Client: The target is the transcriptional regulator TetR C-terminal Proteobacteria type domain-containing protein, from the Terrabacteria group.

Target sequence: MNTAAANETPAEQIKYIALGALEDVRRQPEVFRFYLNLFTQPKLDPVVAKYSKMLMDEQARQFEVQTEMFKKLGVKNPRKRSLYFSSTLQGIMLMFSTYPDNFPLEEVKAQIIEEFCCL

Starting nanobody, numbered sequentially like the target: QVQLVESGGGLVQAGDSLRLACAASGITVSLLSVGWFRQAPGKEREYIARIIILTGITYYADSVKGRYTISRDNAKNTAYLQMNSLKPEDTANYYCAASLLPFYLRFPSQYAYWGQGTQVTVSS

Consultant: Every structure and binding outcome here is a computed prediction, untested by experiment.

Client: In the binder, T55 grazes target V31, while Y104 lies against target Y16, I17, G20 and A21 and makes a backbone hydrogen bond to D24. Does T55→N with Y104→Q weaken binding?

Consultant: No, predicted binding looks unaffected, so the start remains the reference. N55 stays peripheral, and Q104 keeps only target I17 and A21. The ring seems dispensable, though new contacts with target Y51 and E58 may compensate.

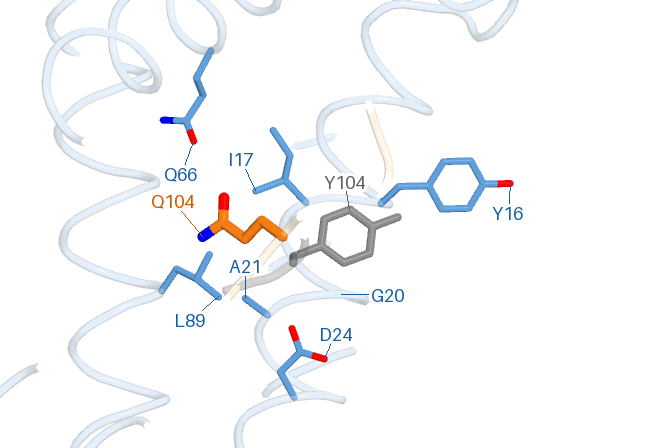
Y104→Q near target Y16, I17, A21 and D24, with the old side chain gray, the new one orange and target residues blue. These views use one predicted model apiece and draw its polar contacts as dashes; only those that persist from model to model count as bonds in the text.

Client: Verdict on L31→K, I52→S and L105→S? L31 rests on target Y51, I52 has no lasting contact, and L105 brushes target Q62.

Consultant: Neutral in the prediction. S52 and binder T55 both hydrogen-bond to target Q28, but K31 hardly reaches target Y51 and S105 has no partner. Gains and losses may cancel.

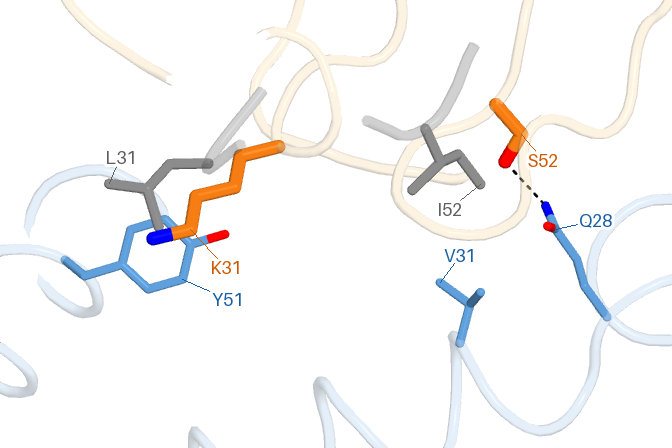
L31→K and I52→S with target Q28, V31 and Y51.

Client: L54 contacts target F34, and Y59 lies against target D24 and R27. If L54→R and Y59→E were the only differences from the reference, would binding remain the same?

Consultant: No, it is predicted to decrease. R54 still meets target F34, but E59 loses both partners. Replacing a ring with a negative charge near the target's acidic D24 is a plausible cause, though neither change is isolated.

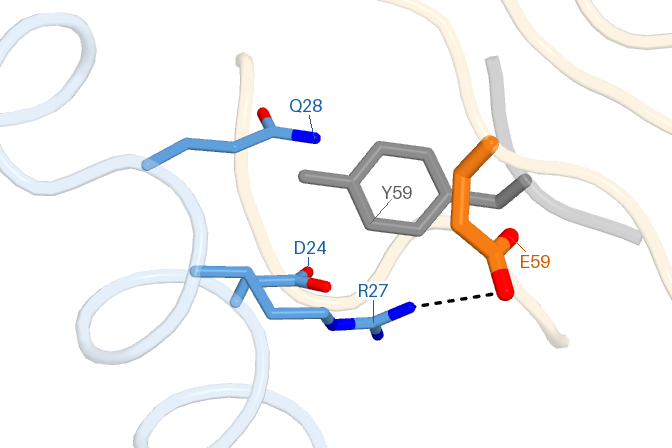
Y59→E with target D24, R27 and Q28.

Client: L31 sits on target Y51, and I53 has no stable contact. True or false: L31→K with I53→A alters binding very little.

Consultant: True, as modelled. K31 keeps target Y51, probably through lysine's hydrocarbon stem. A53 adds a backbone hydrogen bond to target Y35, without evident benefit.

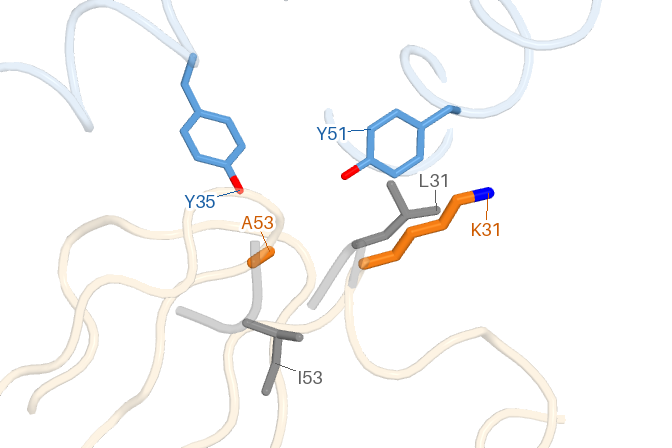
L31→K and I53→A with target Y35 and Y51.

Client: I'm thinking about L100→Y with L105→V. L100 touches target Y51 and M54, and L105 skims target Q62. Worth it?

Consultant: Probably not; binding is predicted to fall. Y100 contacts target M54 and E58, while V105 stays marginal. The larger ring may fit poorly, since losing target Y51 is tolerated in other mutants.

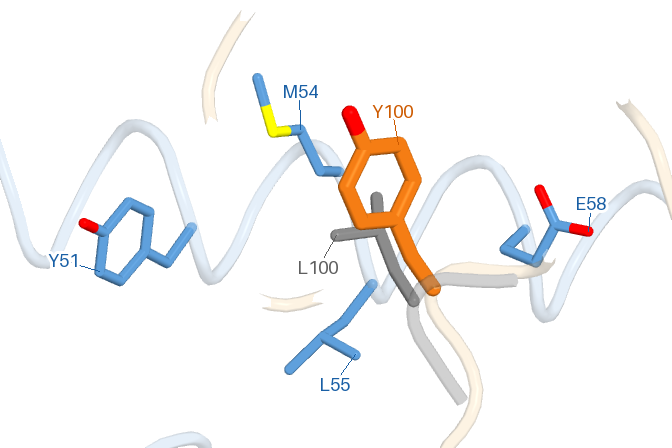
L100→Y with target Y51, M54, L55 and E58.

Client: Does combining L54→Y, P102→L and Y104→Q weaken binding? L54 meets target F34, P102 target V31 and Y35, and Y104 the target helix from Y16 to D24.

Consultant: Yes, predicted binding drops sharply. Y54 loses contact, L102 trades target Y35 for F34, and Q104 covers less of the helix. Since Y104→Q is tolerated in the first mutant, suspicion falls on the other two changes, perhaps the loss of proline's rigidity in CDR3.

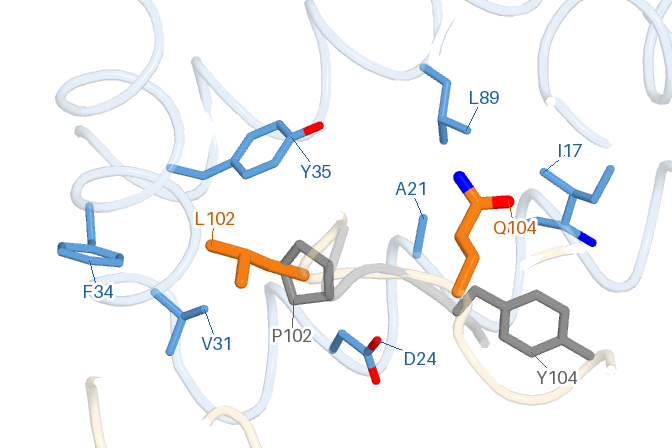
Y104→Q and P102→L with target I17, A21, D24, V31, F34 and Y35.

Client: Verdict on S99→H with L100→E? S99 hydrogen-bonds to target E58, and L100 leans on target Y51 and M54.

Consultant: Neutral, as computed. H99 loses the bond, E100 only grazes target E58, and the nanobody docks differently. The contacts don't explain why it holds up.

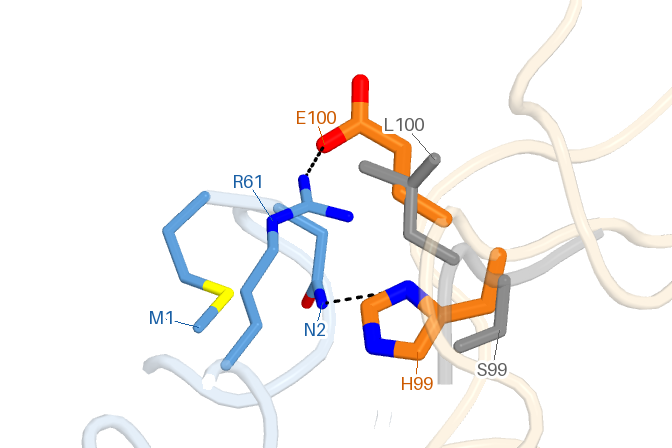
L100→E and S99→H with target M1, N2 and R61, the old binder laid onto the new pose.

Client: T55 only just reaches target V31. If T55→E were the only difference, would binding remain the same?

Consultant: Yes, it is expected to. E55 settles against target V31, but that small contact apparently adds little.

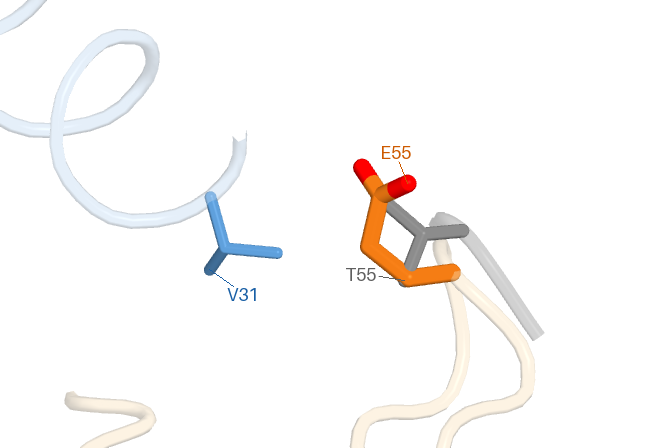
T55→E with target V31.

Client: R106 touches and hydrogen-bonds to target T3. True or false: R106→N makes very little difference.

Consultant: True, in the prediction. N106 nearly loses target T3. That bond also disappears in several other neutral mutants, so it probably contributes little.

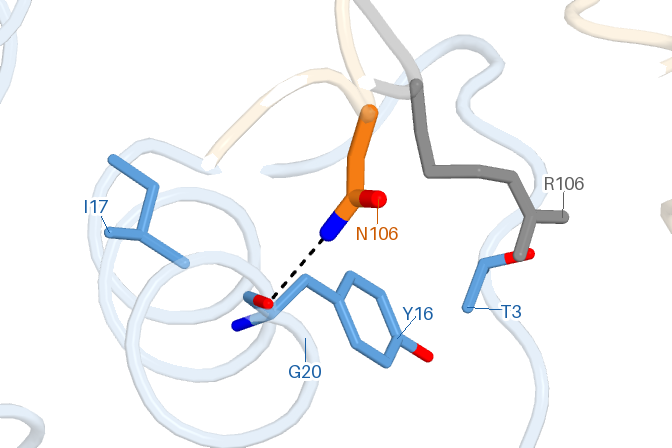
R106→N with target T3, Y16, I17 and G20.

Client: P102 sits against target V31 and Y35, and A112 brushes target E58 and R61. Is P102→F with A112→G worth it?

Consultant: Probably not; weaker binding is predicted. F102 keeps only target Y35, although G112 gains a backbone hydrogen bond to target E58. Both mutants lacking P102 suffer, suggesting its compact ring suits this spot, though each carries other changes.

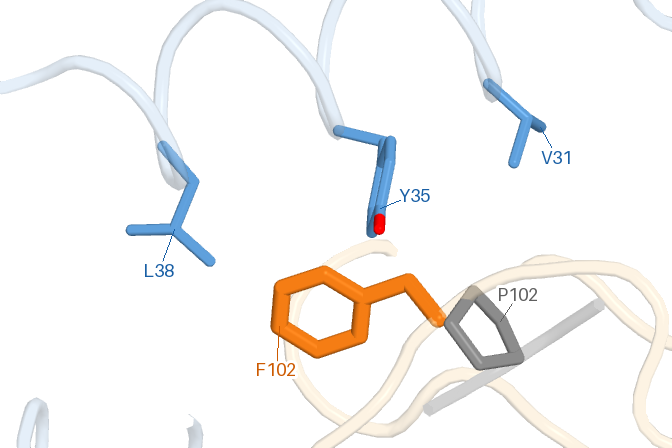
P102→F with target V31, Y35 and L38.

Client: I57 rests on target Q28, and Y111 lightly touches target E58 and R61. Does I57→L with Y111→Q weaken binding?

Consultant: No, modelled binding looks unaffected. L57 keeps target Q28, as one might expect of a similar side chain. Q111 gains a backbone hydrogen bond to target R61, perhaps offset by binder S109 leaving target V65.

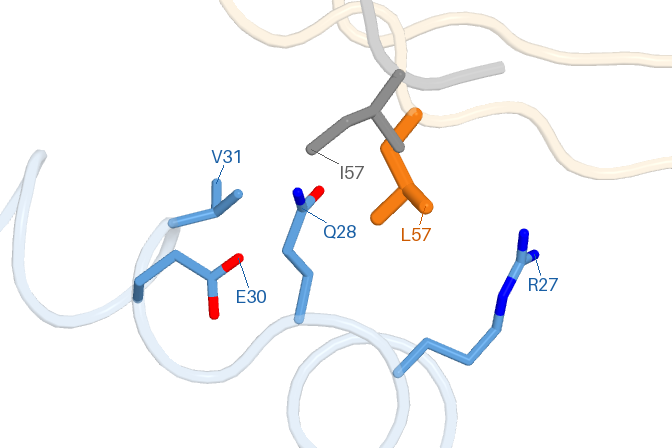
I57→L with target R27, Q28, E30 and V31.

Client: Verdict on V29→S with I52→T? Neither original residue holds a contact with the target.

Consultant: Beneficial, by prediction, and this mutant becomes the reference. S29 stays out of contact, but T52 both hydrogen-bonds to and presses against target Q28. Binder T55 also bonds to that glutamine, and I57 reaches target R27. Serine at 52 makes the bond in a neutral mutant, so threonine's extra methyl may matter, though V29→S could contribute.

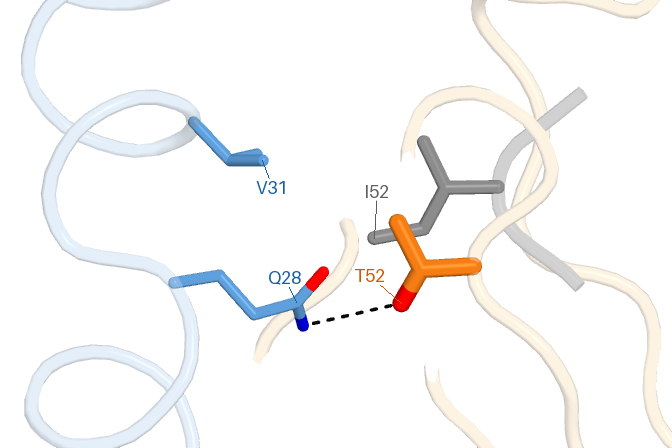
I52→T with target Q28 and V31.

Client: Y59 now hydrogen-bonds to target D24 and Q28 and lies on R27. L101 contacts target E58 and Q59, and F103 target D24, F32 and M93. With only Y59→W, L101→R and F103→Q, would binding remain the same?

Consultant: No, a decrease is predicted. The nanobody sits differently, with W59 on target D24, Q28 and V31, R101 on target Q62, and Q103 on target Y35. Losing tyrosine's hydrogen bonds and two hydrophobic side chains could each hurt.

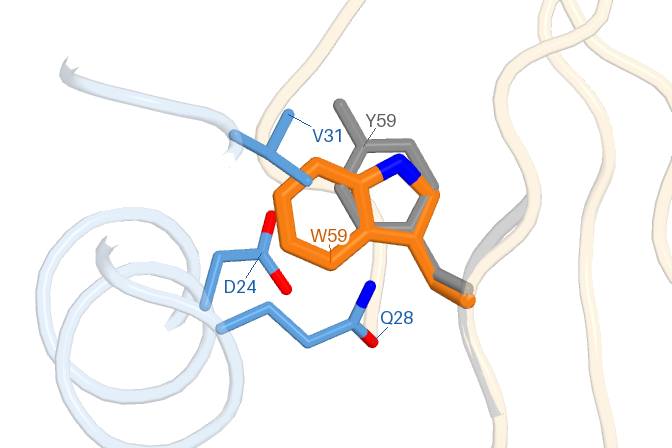
Y59→W with target D24, Q28 and V31, the old binder laid onto the new pose.

Client: S109 touches target V65 and makes a backbone hydrogen bond to target R61. True or false: S109→N alters binding very little.

Consultant: True, as computed. N109 keeps both contacts, probably because a backbone bond needs no particular side chain here.

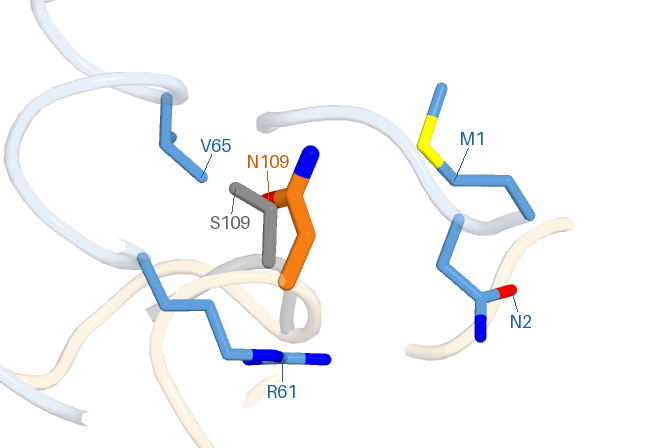
S109→N with target M1, N2, R61 and V65.

Client: I'm considering I57→V, T58→A and Y104→S. I57 contacts target R27 and Q28, and T58 has a backbone bond to target R27. Y104 covers target I17, G20 and A21, with a backbone bond to D24. Worth it?

Consultant: Probably, yes. A gain is predicted, and all three changes enter the reference. The contacts persist, and S104 adds hydrogen bonds to the backbone of target Y16 and I17. A small hydroxyl side chain may nestle closer to this helix, but the credit cannot be separated.

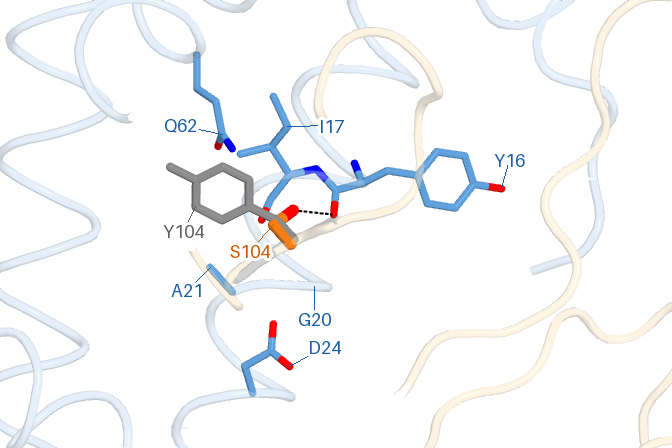
Y104→S with target Y16, I17, G20, A21 and D24.

Client: L105 makes only glancing contact with target Q62. Does L105→G weaken binding?

Consultant: No, it strengthens predicted binding and joins the reference. G105 has no partner itself, but binder F103 gains target V25 and binder F107 gains target I17, while a few contacts elsewhere go. Glycine may let the loop seat these rings better. Serine and valine here bring no gain, albeit alongside other changes.

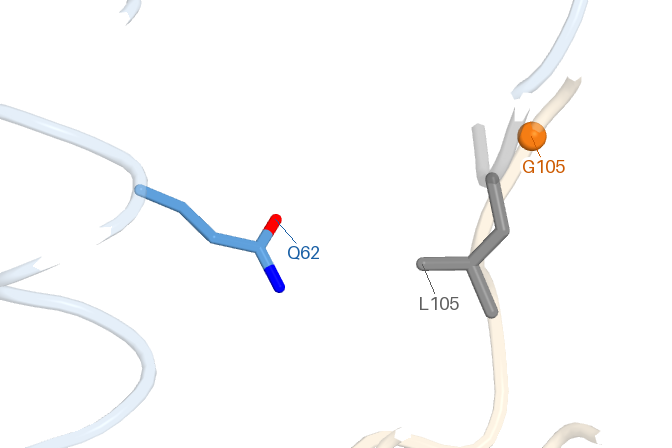
L105→G with target Q62.

Client: Verdict on Q110→S? Q110 makes a backbone hydrogen bond to target Q62.

Consultant: Detrimental, with a large predicted loss. S110 scarcely reaches target Q62, and the nanobody shifts: V57 and A58 lose target R27, and L31 loses target F34. Although the bond involves backbone, glutamine's side chain may help hold the overall orientation.

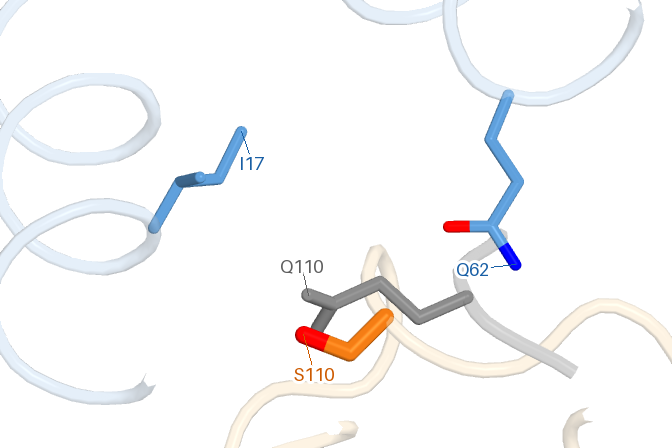
Q110→S with target I17 and Q62.

Client: In the reference, L31 lies against target F34 and Y35. If L31→V were the only difference, would binding remain the same?

Consultant: Yes, as modelled, so the reference stands. The shorter valine loses contact, but binder T52 picks up target V31 and binder L54 picks up target F34, possibly compensating.

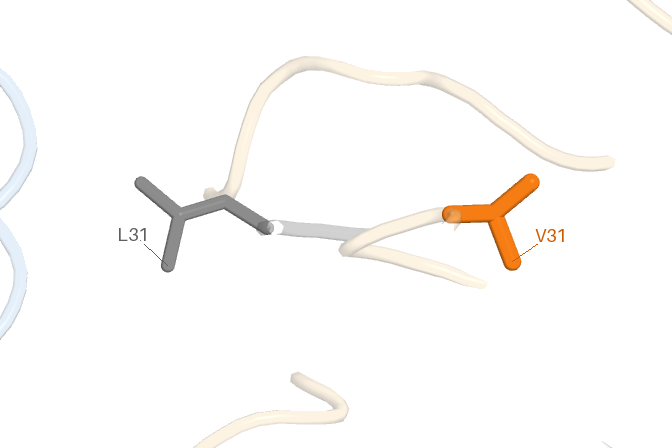
L31→V, the old binder laid onto the new pose, with no target residue close enough to draw.

Client: Which design is best overall?

Consultant: The one carrying V29→S, I52→T, I57→V, T58→A, Y104→S and L105→G. It is predicted to bind far better than the start, with a confidently modelled interface.

Its sequence: QVQLVESGGGLVQAGDSLRLACAASGITSSLLSVGWFRQAPGKEREYIARITILTGVAYYADSVKGRYTISRDNAKNTAYLQMNSLKPEDTANYYCAASLLPFSGRFPSQYAYWGQGTQVTVSS

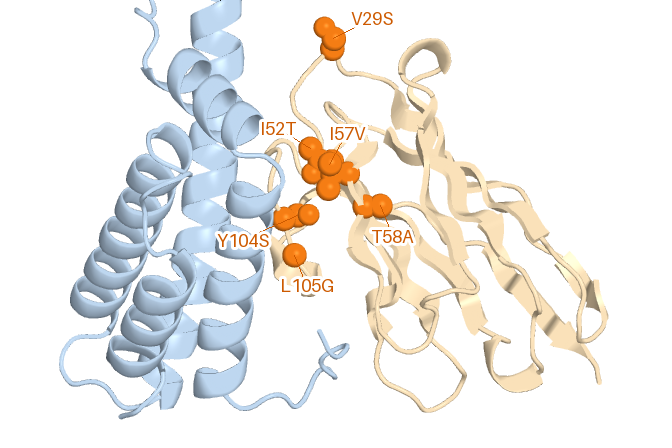
The final complex, target pale blue and binder pale orange, with side chains that differ from the start as orange spheres.

Client: What does this target want from a binder?

Consultant: Around CDR2, the predictions favor polar partners for target D24 and Q28: a salt bridge from binder R50 to the aspartate, and hydrogen bonds from hydroxyl-bearing T52, T55 and Y59. Binder V57 and A58 hold target R27.

In CDR3, they favor compact P102 against target V31 and Y35, hydrophobic L101 against target Y35, E58 and Q59, aromatic F103 among target V25, F32 and M93, and aromatic F107 on target Y16 and I17. Small residues seem to suit binder positions 104 and 105, although S104's bonds are not among the final design's main contacts, and only glycine's benefit is isolated.

They favor keeping binder Q110, where serine alone is very costly. With less certainty, since these changes come in groups, they argue against glutamate or tryptophan at binder position 59, bulky replacements for P102, and polar replacements for L101 and F103.